# Side-chain swaps in a minibinder against a DPANN nucleotidyltransferase domain-containing protein

The target was a nucleotidyltransferase domain-containing protein from the DPANN group.

Target sequence: MDNKYKIINYLGKHPDNVYTMHELSKILNIPYASFYRTIESMKDLLNIIKIGKSKVIKLNGKNSIVKTHLILSSDEERKDYLKKQPIINKIYQELNTKDVVVLFGSYAKKNQTEKSDIDLIIINKEGNKSISFSKYEVLFKIKINPIFITKGEFKLMIKDSEENVGKQALYNNIILNNPEKFWGLVFNGV

Starting binder sequence: SLEDKIRETERDVDAFQGALAGDTGKRREIAAILPSNIDPEEISERYLRQNLGVFQLRLSIYRAQQ

The two are predicted to dock like this:
């Protein structure tokens, strides 16, 4: 995934956080010179504010093209992830749904063990149990933990001050289905 | 109806609270309704807490609509 997409994707997953340029460069493991040039090339997507001797950056949520870049960054992230995850790739290839489907937890963080469960959030209008994963559990001898939530619940969760599963899925995820709707829920907030 | 949704969600909250408190019958009830091939005794406390949080939020939303 290129540096512009790495920056956009990370900022989208942390919409309420404020980062200095050096902090974000270190978090993303991008050499500062390259990071700085990338930021200069994407200023229209960002709000950059000087605080003391430091510059802090956020996504420019008023710029409509930011959401398009978020969607593209999630598609690239998924493509890169699935090259190394054949079980998740099989689930992804066989999804036939309009629902938002998000991988989170240890598999999305890439710190899973052989005993780790696959954690999924499915977002639809009424929180319906619309998808069964039991065939993959039998086939691969794994546990899959799907959580079904409504669009309204997800919006409330990501704005809540308390820790919750919606925030967990926002901060560390691979979007398996419908990233356009996912980012619409995050940025519209309502 | 909204009343039906409230009653269903109340049953879900009760089941998940009971399972977290150690009620084996409630664990079996939950395993029967999850879209997963899971042994009731192997349902993690984390998964129970995550779902309980969802159902508690859902219940509060439905009750506010009354």
């Amino acid at each position: 995934m290129d540096n512009k997409y790495k920056i956009i994707n990370y900022l989208g997953k942390h919409p309420d956080n404020v980062y200095t340029m050096h902090e974000l460069s270190k978090i993303l493991n991008i050499p500062y010179a390259s990071f700085y040039r990338t930021i200069e090339s994407m200023k229209d997507l960002l709000n950059i504010i000087k605080i003391g001797k430091s510059k802090v950056i956020k996504l420019n949520g008023k710029n409509s093209i930011v959401k398009t870049h978020l969607i593209l960054s999630s598609d690239e992230e998924r493509k890169d992830y699935l090259k190394k995850q054949p079980i998740i790739n099989k689930i992804y290839q066989e999804l036939n749904t309009k629902d938002v489907v998000v991988l989170f937890g240890s598999y999305a963080k890439k710190n899973q063990t052989e005993k780790s469960d696959i954690d999924l959030i499915i977002i639809n209008k009424e929180g319906n149990k619309s998808i069964s994963f039991s065939k993959y559990e039998v086939l691969f001898k794994i546990k899959i933990n799907p959580i079904f939530i409504t669009k309204g619940e997800f919006k409330l969760m990501i704005k809540d001050s308390e820790e919750n599963v919606g925030k967990q899925a926002l901060y560390n995820n691979i979007i398996l289905n419908n990233p356009e709707k996912f980012w619409g829920l995050v940025f519209n907030g309502v | 109806s909204l009343e039906d949704k409230i009653r269903e969600t109340e049953r879900d909250v009760d089941a998940f609270q009971g399972a977290l408190a150690g009620d084996t019958g409630k664990r079996r009830e939950i395993a029967a309704i999850l879209p997963s091939n899971i042994d009731p005794e192997e349902i993690s406390e984390r998964y129970l807490r995550q779902n309980l949080g969802v159902f508690q939020l859902r219940l509060s939303i439905y009750r506010a609509q009354q």

All structures and binding changes described here were predicted by computation, not observed in experiments.

## Trial 1: S36D

The binder's Ser36, a loop residue that grazed the target's Ser134, Glu137 and Ile144, became aspartate. Predicted binding was far weaker, and the variant could not be placed confidently on the target. In this sequence, the new negative charge may have been poorly accommodated near Glu137.

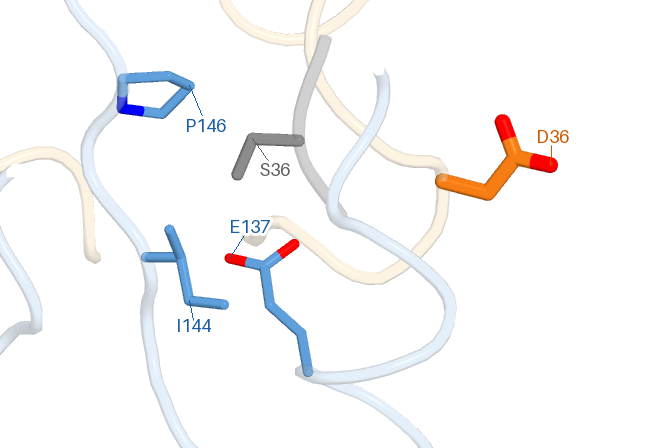
S36D overlaid on the earlier design's pose, with the old side chain in gray, the new one in orange, and target residues Glu137, Ile144 and Pro146 in blue. The close-ups each come from a single predicted structure, whose polar contacts are dashed; some don't hold up in repeat predictions, and the text doesn't count them.

## Trial 2: I38V

This swap trimmed one carbon from the binder's Ile38, which brushed the target's Lys143 from the same loop. The variant ranked far lower and had no reliable bound arrangement. So faint a contact did not explain the drop, though isoleucine may have helped shape the loop.

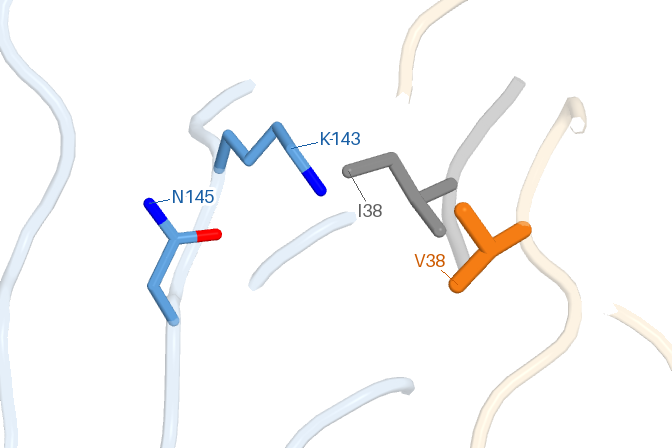
I38V with target residues Lys143 and Asn145.

## Trial 3: K5Y and R58H

Lys5, in binder helix 1, formed a salt bridge with the target's Glu126 and became tyrosine. Arg58, in helix 3, became histidine; it had hydrogen-bonded to the backbone of the target's Phe148 and lain against Glu153 in a salt bridge.

The modelled interaction got much weaker, leaving the binder's position uncertain. Removing two positive charges that faced acidic partners was a plausible cause, but neither swap could be blamed separately.

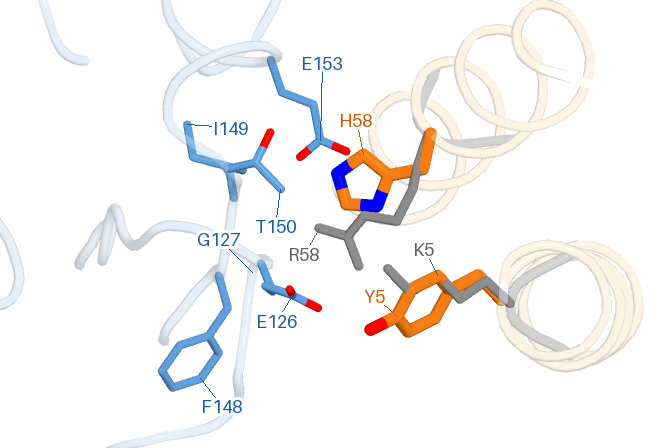
R58H and K5Y overlaid on the earlier design's pose, with target residues including Glu126, Phe148 and Glu153.

## Trial 4: Q50V

Valine replaced Gln50 in binder helix 3, which rested on the target's Ile147 and Val165 and hydrogen-bonded to Gln168. Predicted binding was about the same. Valine gave up the hydrogen bond but kept both nonpolar contacts, suggesting that packing was enough in this setting. The starting design remained the current lead.

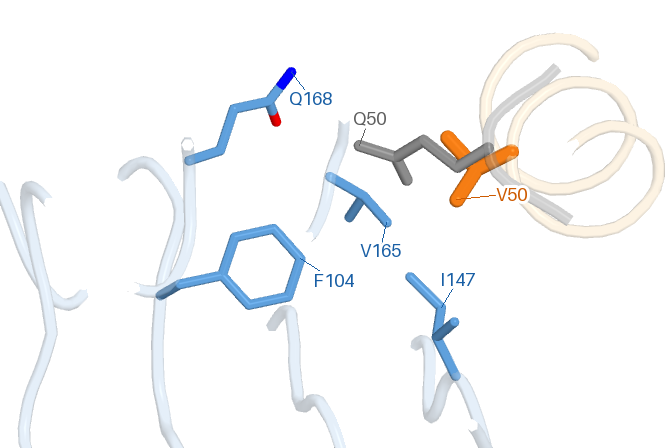
Q50V with target residues Phe104, Ile147, Val165 and Gln168.

## Trial 5: I33D

Ile33, in binder helix 2, only skimmed the target's Lys129 and was changed to aspartate. The swap was computed to be highly unfavorable. Asp33 formed no salt bridge with the lysine, while the binder's Tyr47 lost its hydrogen bond to the target's Pro146 backbone and its packing against Ile147. These distant losses hinted that isoleucine supported the binder's shape.

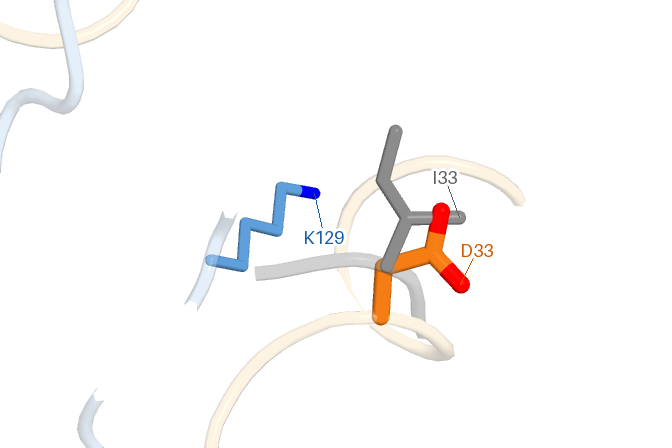
I33D with the target's Lys129.

## Trial 6: I33E

The same binder isoleucine, at the edge of the target's Lys129, became glutamate, which reaches one carbon farther than aspartate. This variant ranked far below the current lead, and no trustworthy complex emerged. With both acids faring poorly, hydrophobic bulk probably mattered more here than a charge opposite to the lysine's.

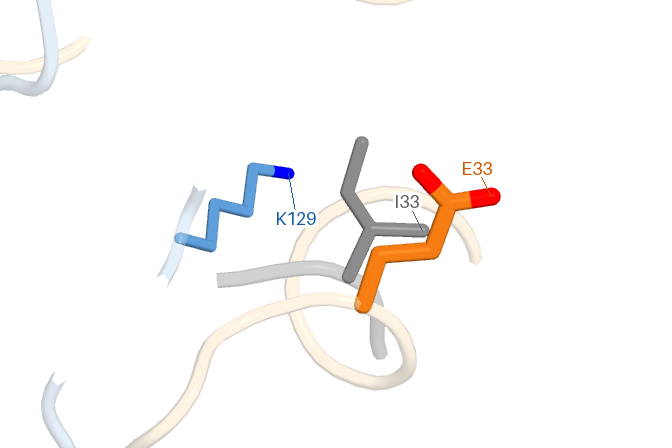
I33E with the target's Lys129.

## Trial 7: E42L and L57F

The binder's loop residue Glu42, whose backbone hydrogen-bonded to the target's Lys143, became leucine. In helix 3, Leu57, which lay against the target's Glu153 and Met157, became phenylalanine. Predicted binding was weaker.

Leu42 kept the backbone bond, Phe57 met the target's Leu156, Met157 and Asp160, and the binder's Ser44 and Arg46 gained contacts with the target's Asp117. However, the binder's Lys5 lost its salt bridge, and Tyr47 lost the same contacts as in trial 5. The pair may have shifted how the binder sat.

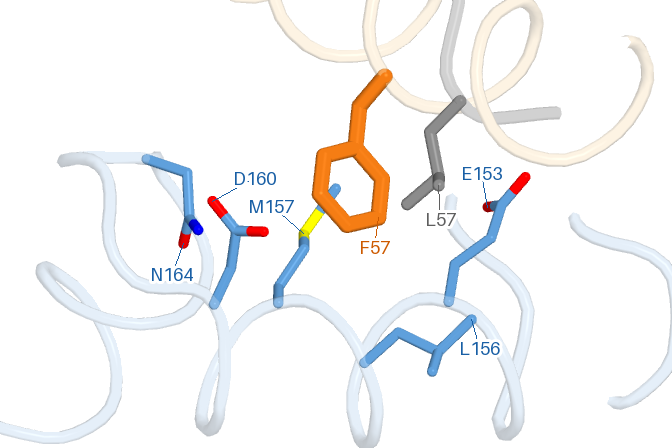
L57F with target residues including Glu153, Leu156, Met157 and Asp160.

## Trial 8: A32R

Ala32, in binder helix 2, had no lasting contact with the target and became arginine. The modelled interaction got much stronger, and A32R was carried forward in the current lead.

Arg32 itself only grazed the target's Lys129. Nearby, the backbone of the binder's Ile33 gained a hydrogen bond to Lys129 and Pro35 settled against the target's Pro146, although the Lys5 salt bridge disappeared. The benefit was probably indirect, coming from better placement of the end of helix 2 and the following loop.

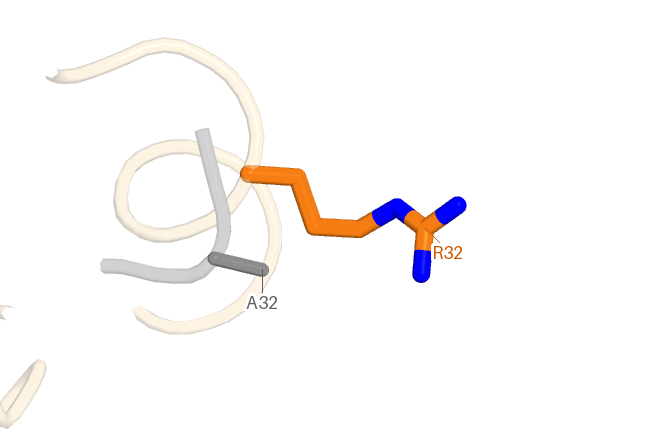
A32R, with no target residue close enough to be drawn.

## Trial 9: N51T and R58N

In binder helix 3, Asn51, in light contact with the target's Ile147, became threonine, and Arg58, the partner of the target's Phe148 and Glu153, became asparagine. The pair ranked far lower, with no dependable placement on the target. Short, neutral asparagine seemed unlikely to replace arginine's contacts, but threonine, a poor helix former, could also have contributed.

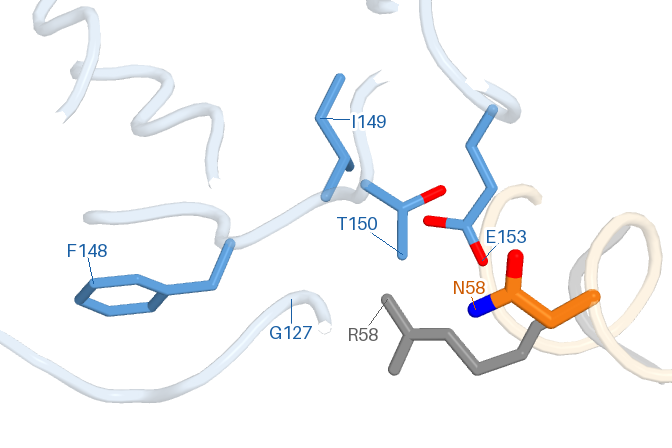
R58N overlaid on the earlier design's pose, with target residues including Phe148 and Glu153.

## Trial 10: Y47L and Q50Y

Tyr47, in binder helix 3, lay across the target's Asn145, Pro146 and Ile147 and hydrogen-bonded to the Pro146 backbone. It became leucine, while the binder's Gln50, against Ile147 and Val165, became tyrosine. Together the swaps were computed to be strongly unfavorable.

Tyr50 added packing with the target's Phe104 and Gln168, but Leu47 retained only Asn145, and the binder's Glu42 stopped packing against Lys143. A ring at position 50 apparently could not stand in for one at 47.

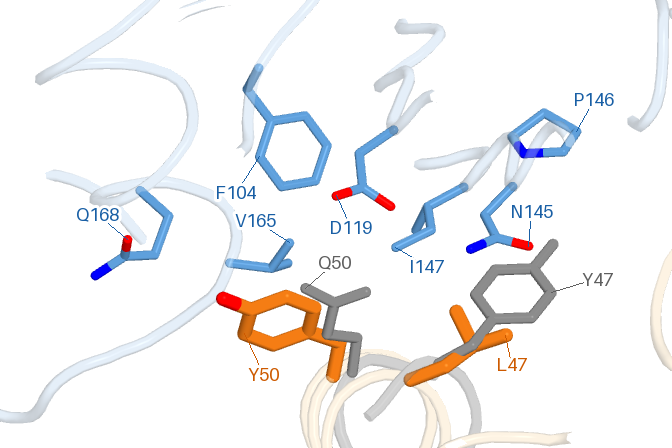
Q50Y and Y47L with target residues including Phe104, Asn145, Pro146, Ile147 and Val165.

## Trial 11: I61F

Phenylalanine replaced Ile61, which leaned on the target's Leu156 from late in binder helix 3. Predicted binding became much weaker. Phe61 still touched Leu156, so the contacts offered no explanation; the larger, flat ring may simply have fitted less well.

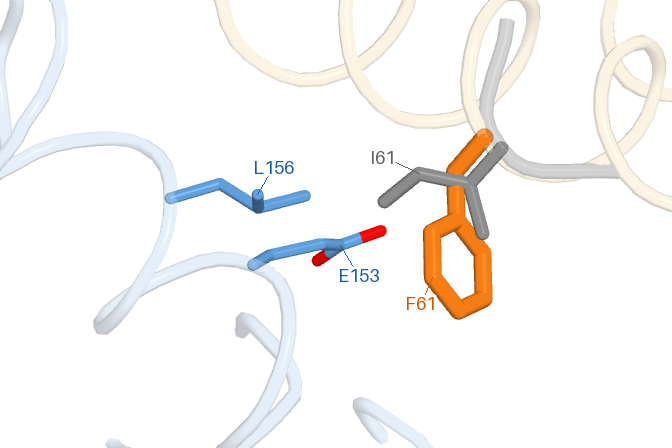
I61F with target residues Glu153 and Leu156.

## Trial 12: E42L and N51R

The binder's Glu42, which met the target's Lys143 through packing and a backbone hydrogen bond, became leucine. Its Asn51, just touching the target's Ile147, became arginine. The variant ranked lower.

Arg51 packed against Ile147 and the binder's Gln50 regained its bond to the target's Gln168, but Leu42 kept only the backbone bond. Both variants containing E42L lost ground, consistent with a preference for an acid near Lys143, although that swap was never tested alone.

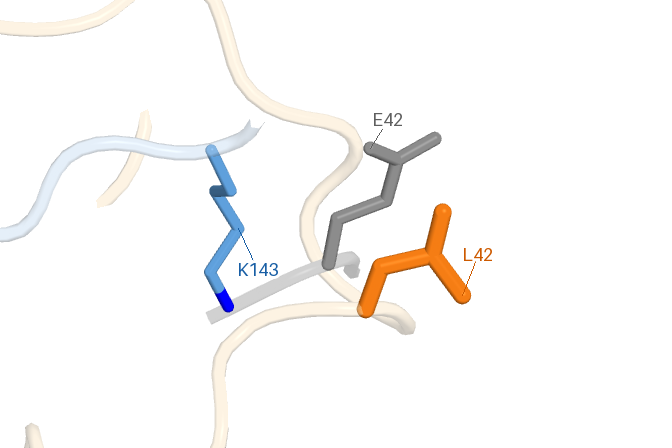
E42L with the target's Lys143.

## Trial 13: R32K and S44P

Lysine replaced the binder's Arg32, which grazed the target's Lys129, and proline replaced Ser44, a binder loop residue skimming the target's Asp117 and Asn145. The modelled interaction got weaker.

Lys32 made no persistent contact, and Pro44 kept serine's faint ones. The binder's Glu42 lost its hold on Lys143, though the Lys5 salt bridge returned. Proline may have constrained the loop awkwardly, or lysine may have been an incomplete substitute for arginine.

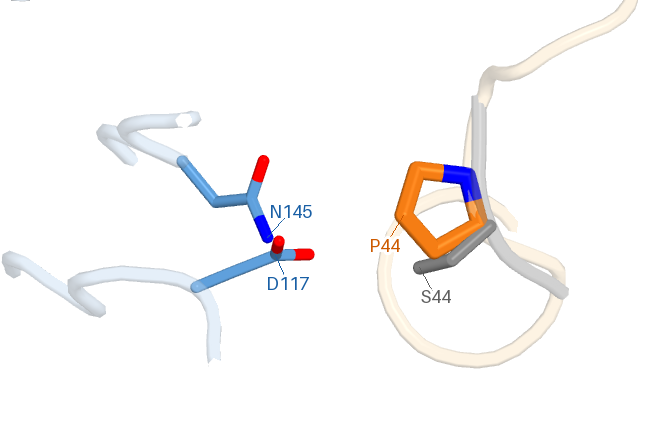
S44P with target residues Asp117 and Asn145.

## Trial 14: R58K

The binder's Arg58, which engaged both the target's Phe148 backbone and Glu153, became lysine, preserving the charge. Predicted binding was far weaker, and no bound position could be assigned with confidence. This single swap indicated that charge was not enough. Arginine's broad guanidinium group can bond to two partners at once, which lysine's compact tip probably could not manage here.

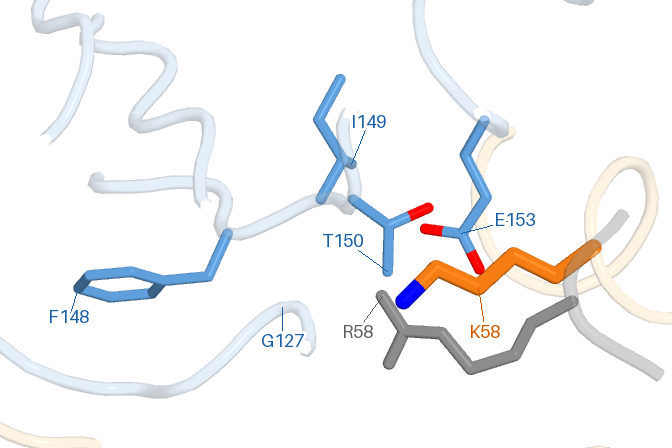
R58K with target residues including Phe148, Thr150 and Glu153.

## Trial 15: S36Q and Y47L

The binder's Ser36, lightly touching the target's Ser132, Ser134 and Glu137, became glutamine. Its Tyr47, spanning the target's Asn145 to Ile147, became leucine. The design ranked much lower.

Gln36 hydrogen-bonded to Asn145, but Leu47 again lost Pro146 and Ile147, and the binder's Glu42 let go of the target's Lys143. The resemblance to trial 10 pointed toward the missing tyrosine, although neither trial isolated it.

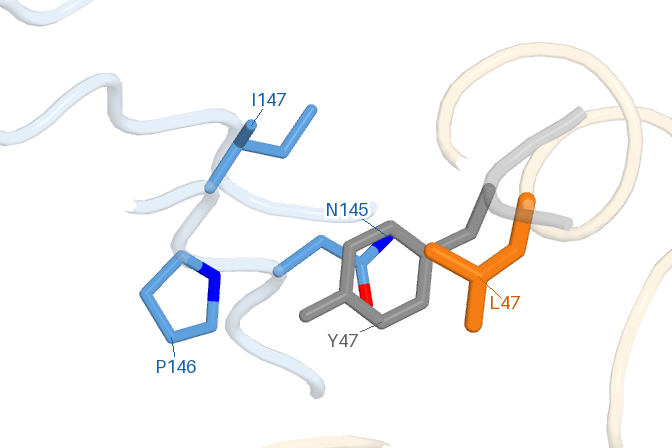
Y47L with target residues Asn145, Pro146 and Ile147.

## Trial 16: Q50V

Valine again replaced the binder's Gln50, which rested on the target's Ile147 and Val165, this time with Arg32 present. The swap was computed to be very unfavorable.

Val50 kept both contacts. Elsewhere, the binder's Arg46 lost a salt bridge to the target's Asp117, and Val54 left the target's Met157, while the binder's Lys5 and Asn37 gained bonds to the target's Glu126 and Glu137, respectively. Since this swap was neutral in trial 4, A32R may have seated the binder in a way less tolerant of valine.

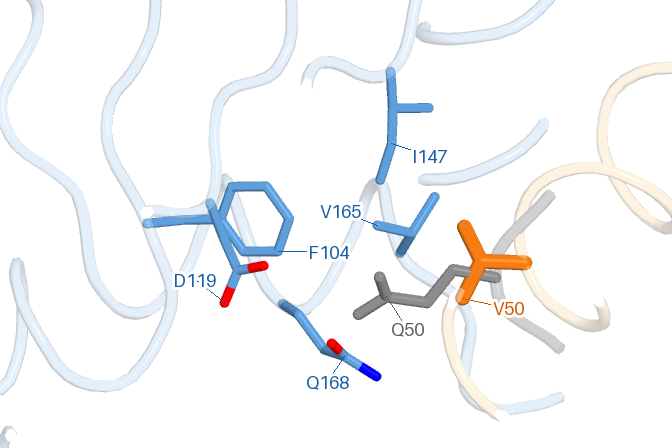
Q50V with target residues Phe104, Asp119, Ile147, Val165 and Gln168.

## Trial 17: S36D and S44H

Two binder loop serines changed. Ser36, grazing the target's Ser132, Ser134 and Glu137, became aspartate, and Ser44, grazing Asp117 and Asn145, became histidine. Predicted binding was stronger, and both swaps joined A32R in the current lead.

Asp36 hydrogen-bonded to Ser132, while His44 had no stable target contact. The binder's Leu34 gained a backbone bond to the target's Lys129, and Asn37 gained packing and a hydrogen bond with Glu137. These gains apparently outweighed losing the contacts of the binder's Glu42 with Lys143 and Arg46 with Asp117. S36D alone had ranked far lower in trial 1, so its effect probably depended on Arg32, His44 or both.

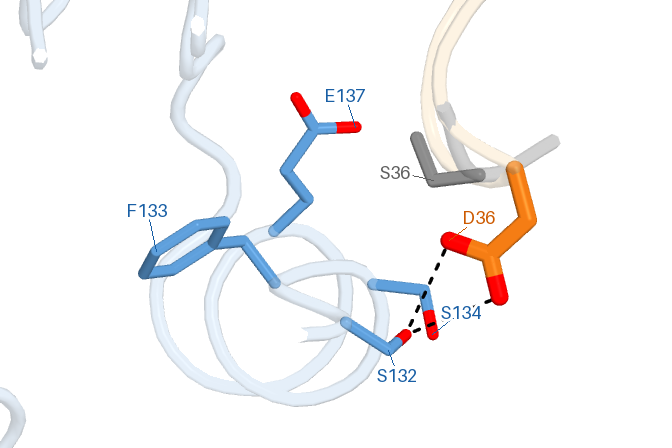
S36D with target residues Ser132, Phe133, Ser134 and Glu137.

## Trial 18: P35A

Alanine replaced Pro35, a binder loop residue nestled against the target's Pro146 and Phe148. The modelled interaction weakened. Ala35 merely brushed the target's Lys129, the binder's Leu34 and Asn37 lost their new hydrogen bonds, and Asn37 stopped packing against the target's Ser134. Proline likely supplied both a nonpolar surface and the rigidity that aligned its neighbors.

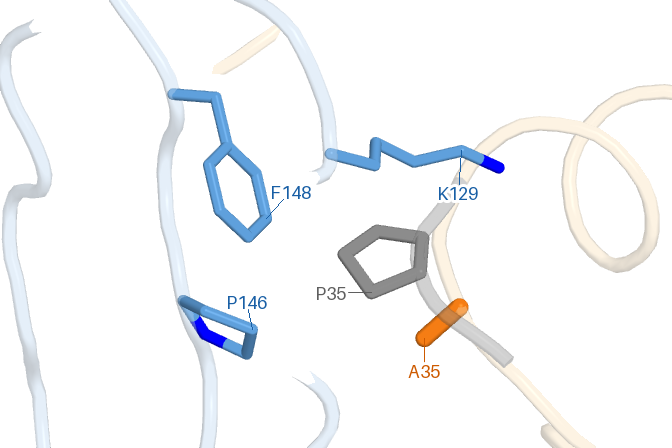
P35A with target residues Lys129, Pro146 and Phe148.

## The final design and what the target wants

The best design came from trial 17 and carried A32R, S36D and S44H. It ranked far higher than the start, with a confidently predicted interface.

Final binder sequence: SLEDKIRETERDVDAFQGALAGDTGKRREIARILPDNIDPEEIHERYLRQNLGVFQLRLSIYRAQQ

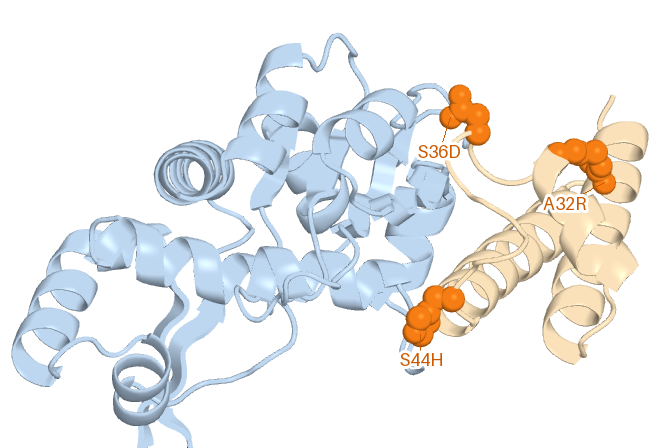
The whole final complex, with the target in pale blue, the binder in pale orange, and side chains that differ from the start as orange spheres.

On binder helix 3, the predictions favored arginine at 58, linking the target's Phe148 backbone and Glu153, and probably tyrosine at 47, covering Asn145 to Ile147. The binder's Arg46 paired with the target's Asp119, and Gln50 rested on Ile147 and Val165. Aliphatic side chains at 54, 57 and 61 covered the target's Ile149, Leu156 and Met157.

Binder residues 32 to 37 formed a second contact region. Here the predictions favored arginine at 32, isoleucine at 33 and proline at 35, with backbone bonds to the target's Lys129 and with Asn37 engaging the target's Glu137. Aspartate at 36 was favored only alongside Arg32 and His44. The binder's Lys5 and Glu42 added salt bridges to the target's Glu126 and Lys143, though their contacts varied between models.

The predictions argued against acids at 33, alanine at 35, valine at 38, lysine at 58 and phenylalanine at 61, and against valine at 50 once Arg32 was present. Leucine at 42 or 47 and phenylalanine at 57 were also suspect, though seen only in paired swaps. Even conservative swaps could be costly, and a result in one sequence did not always hold in the next.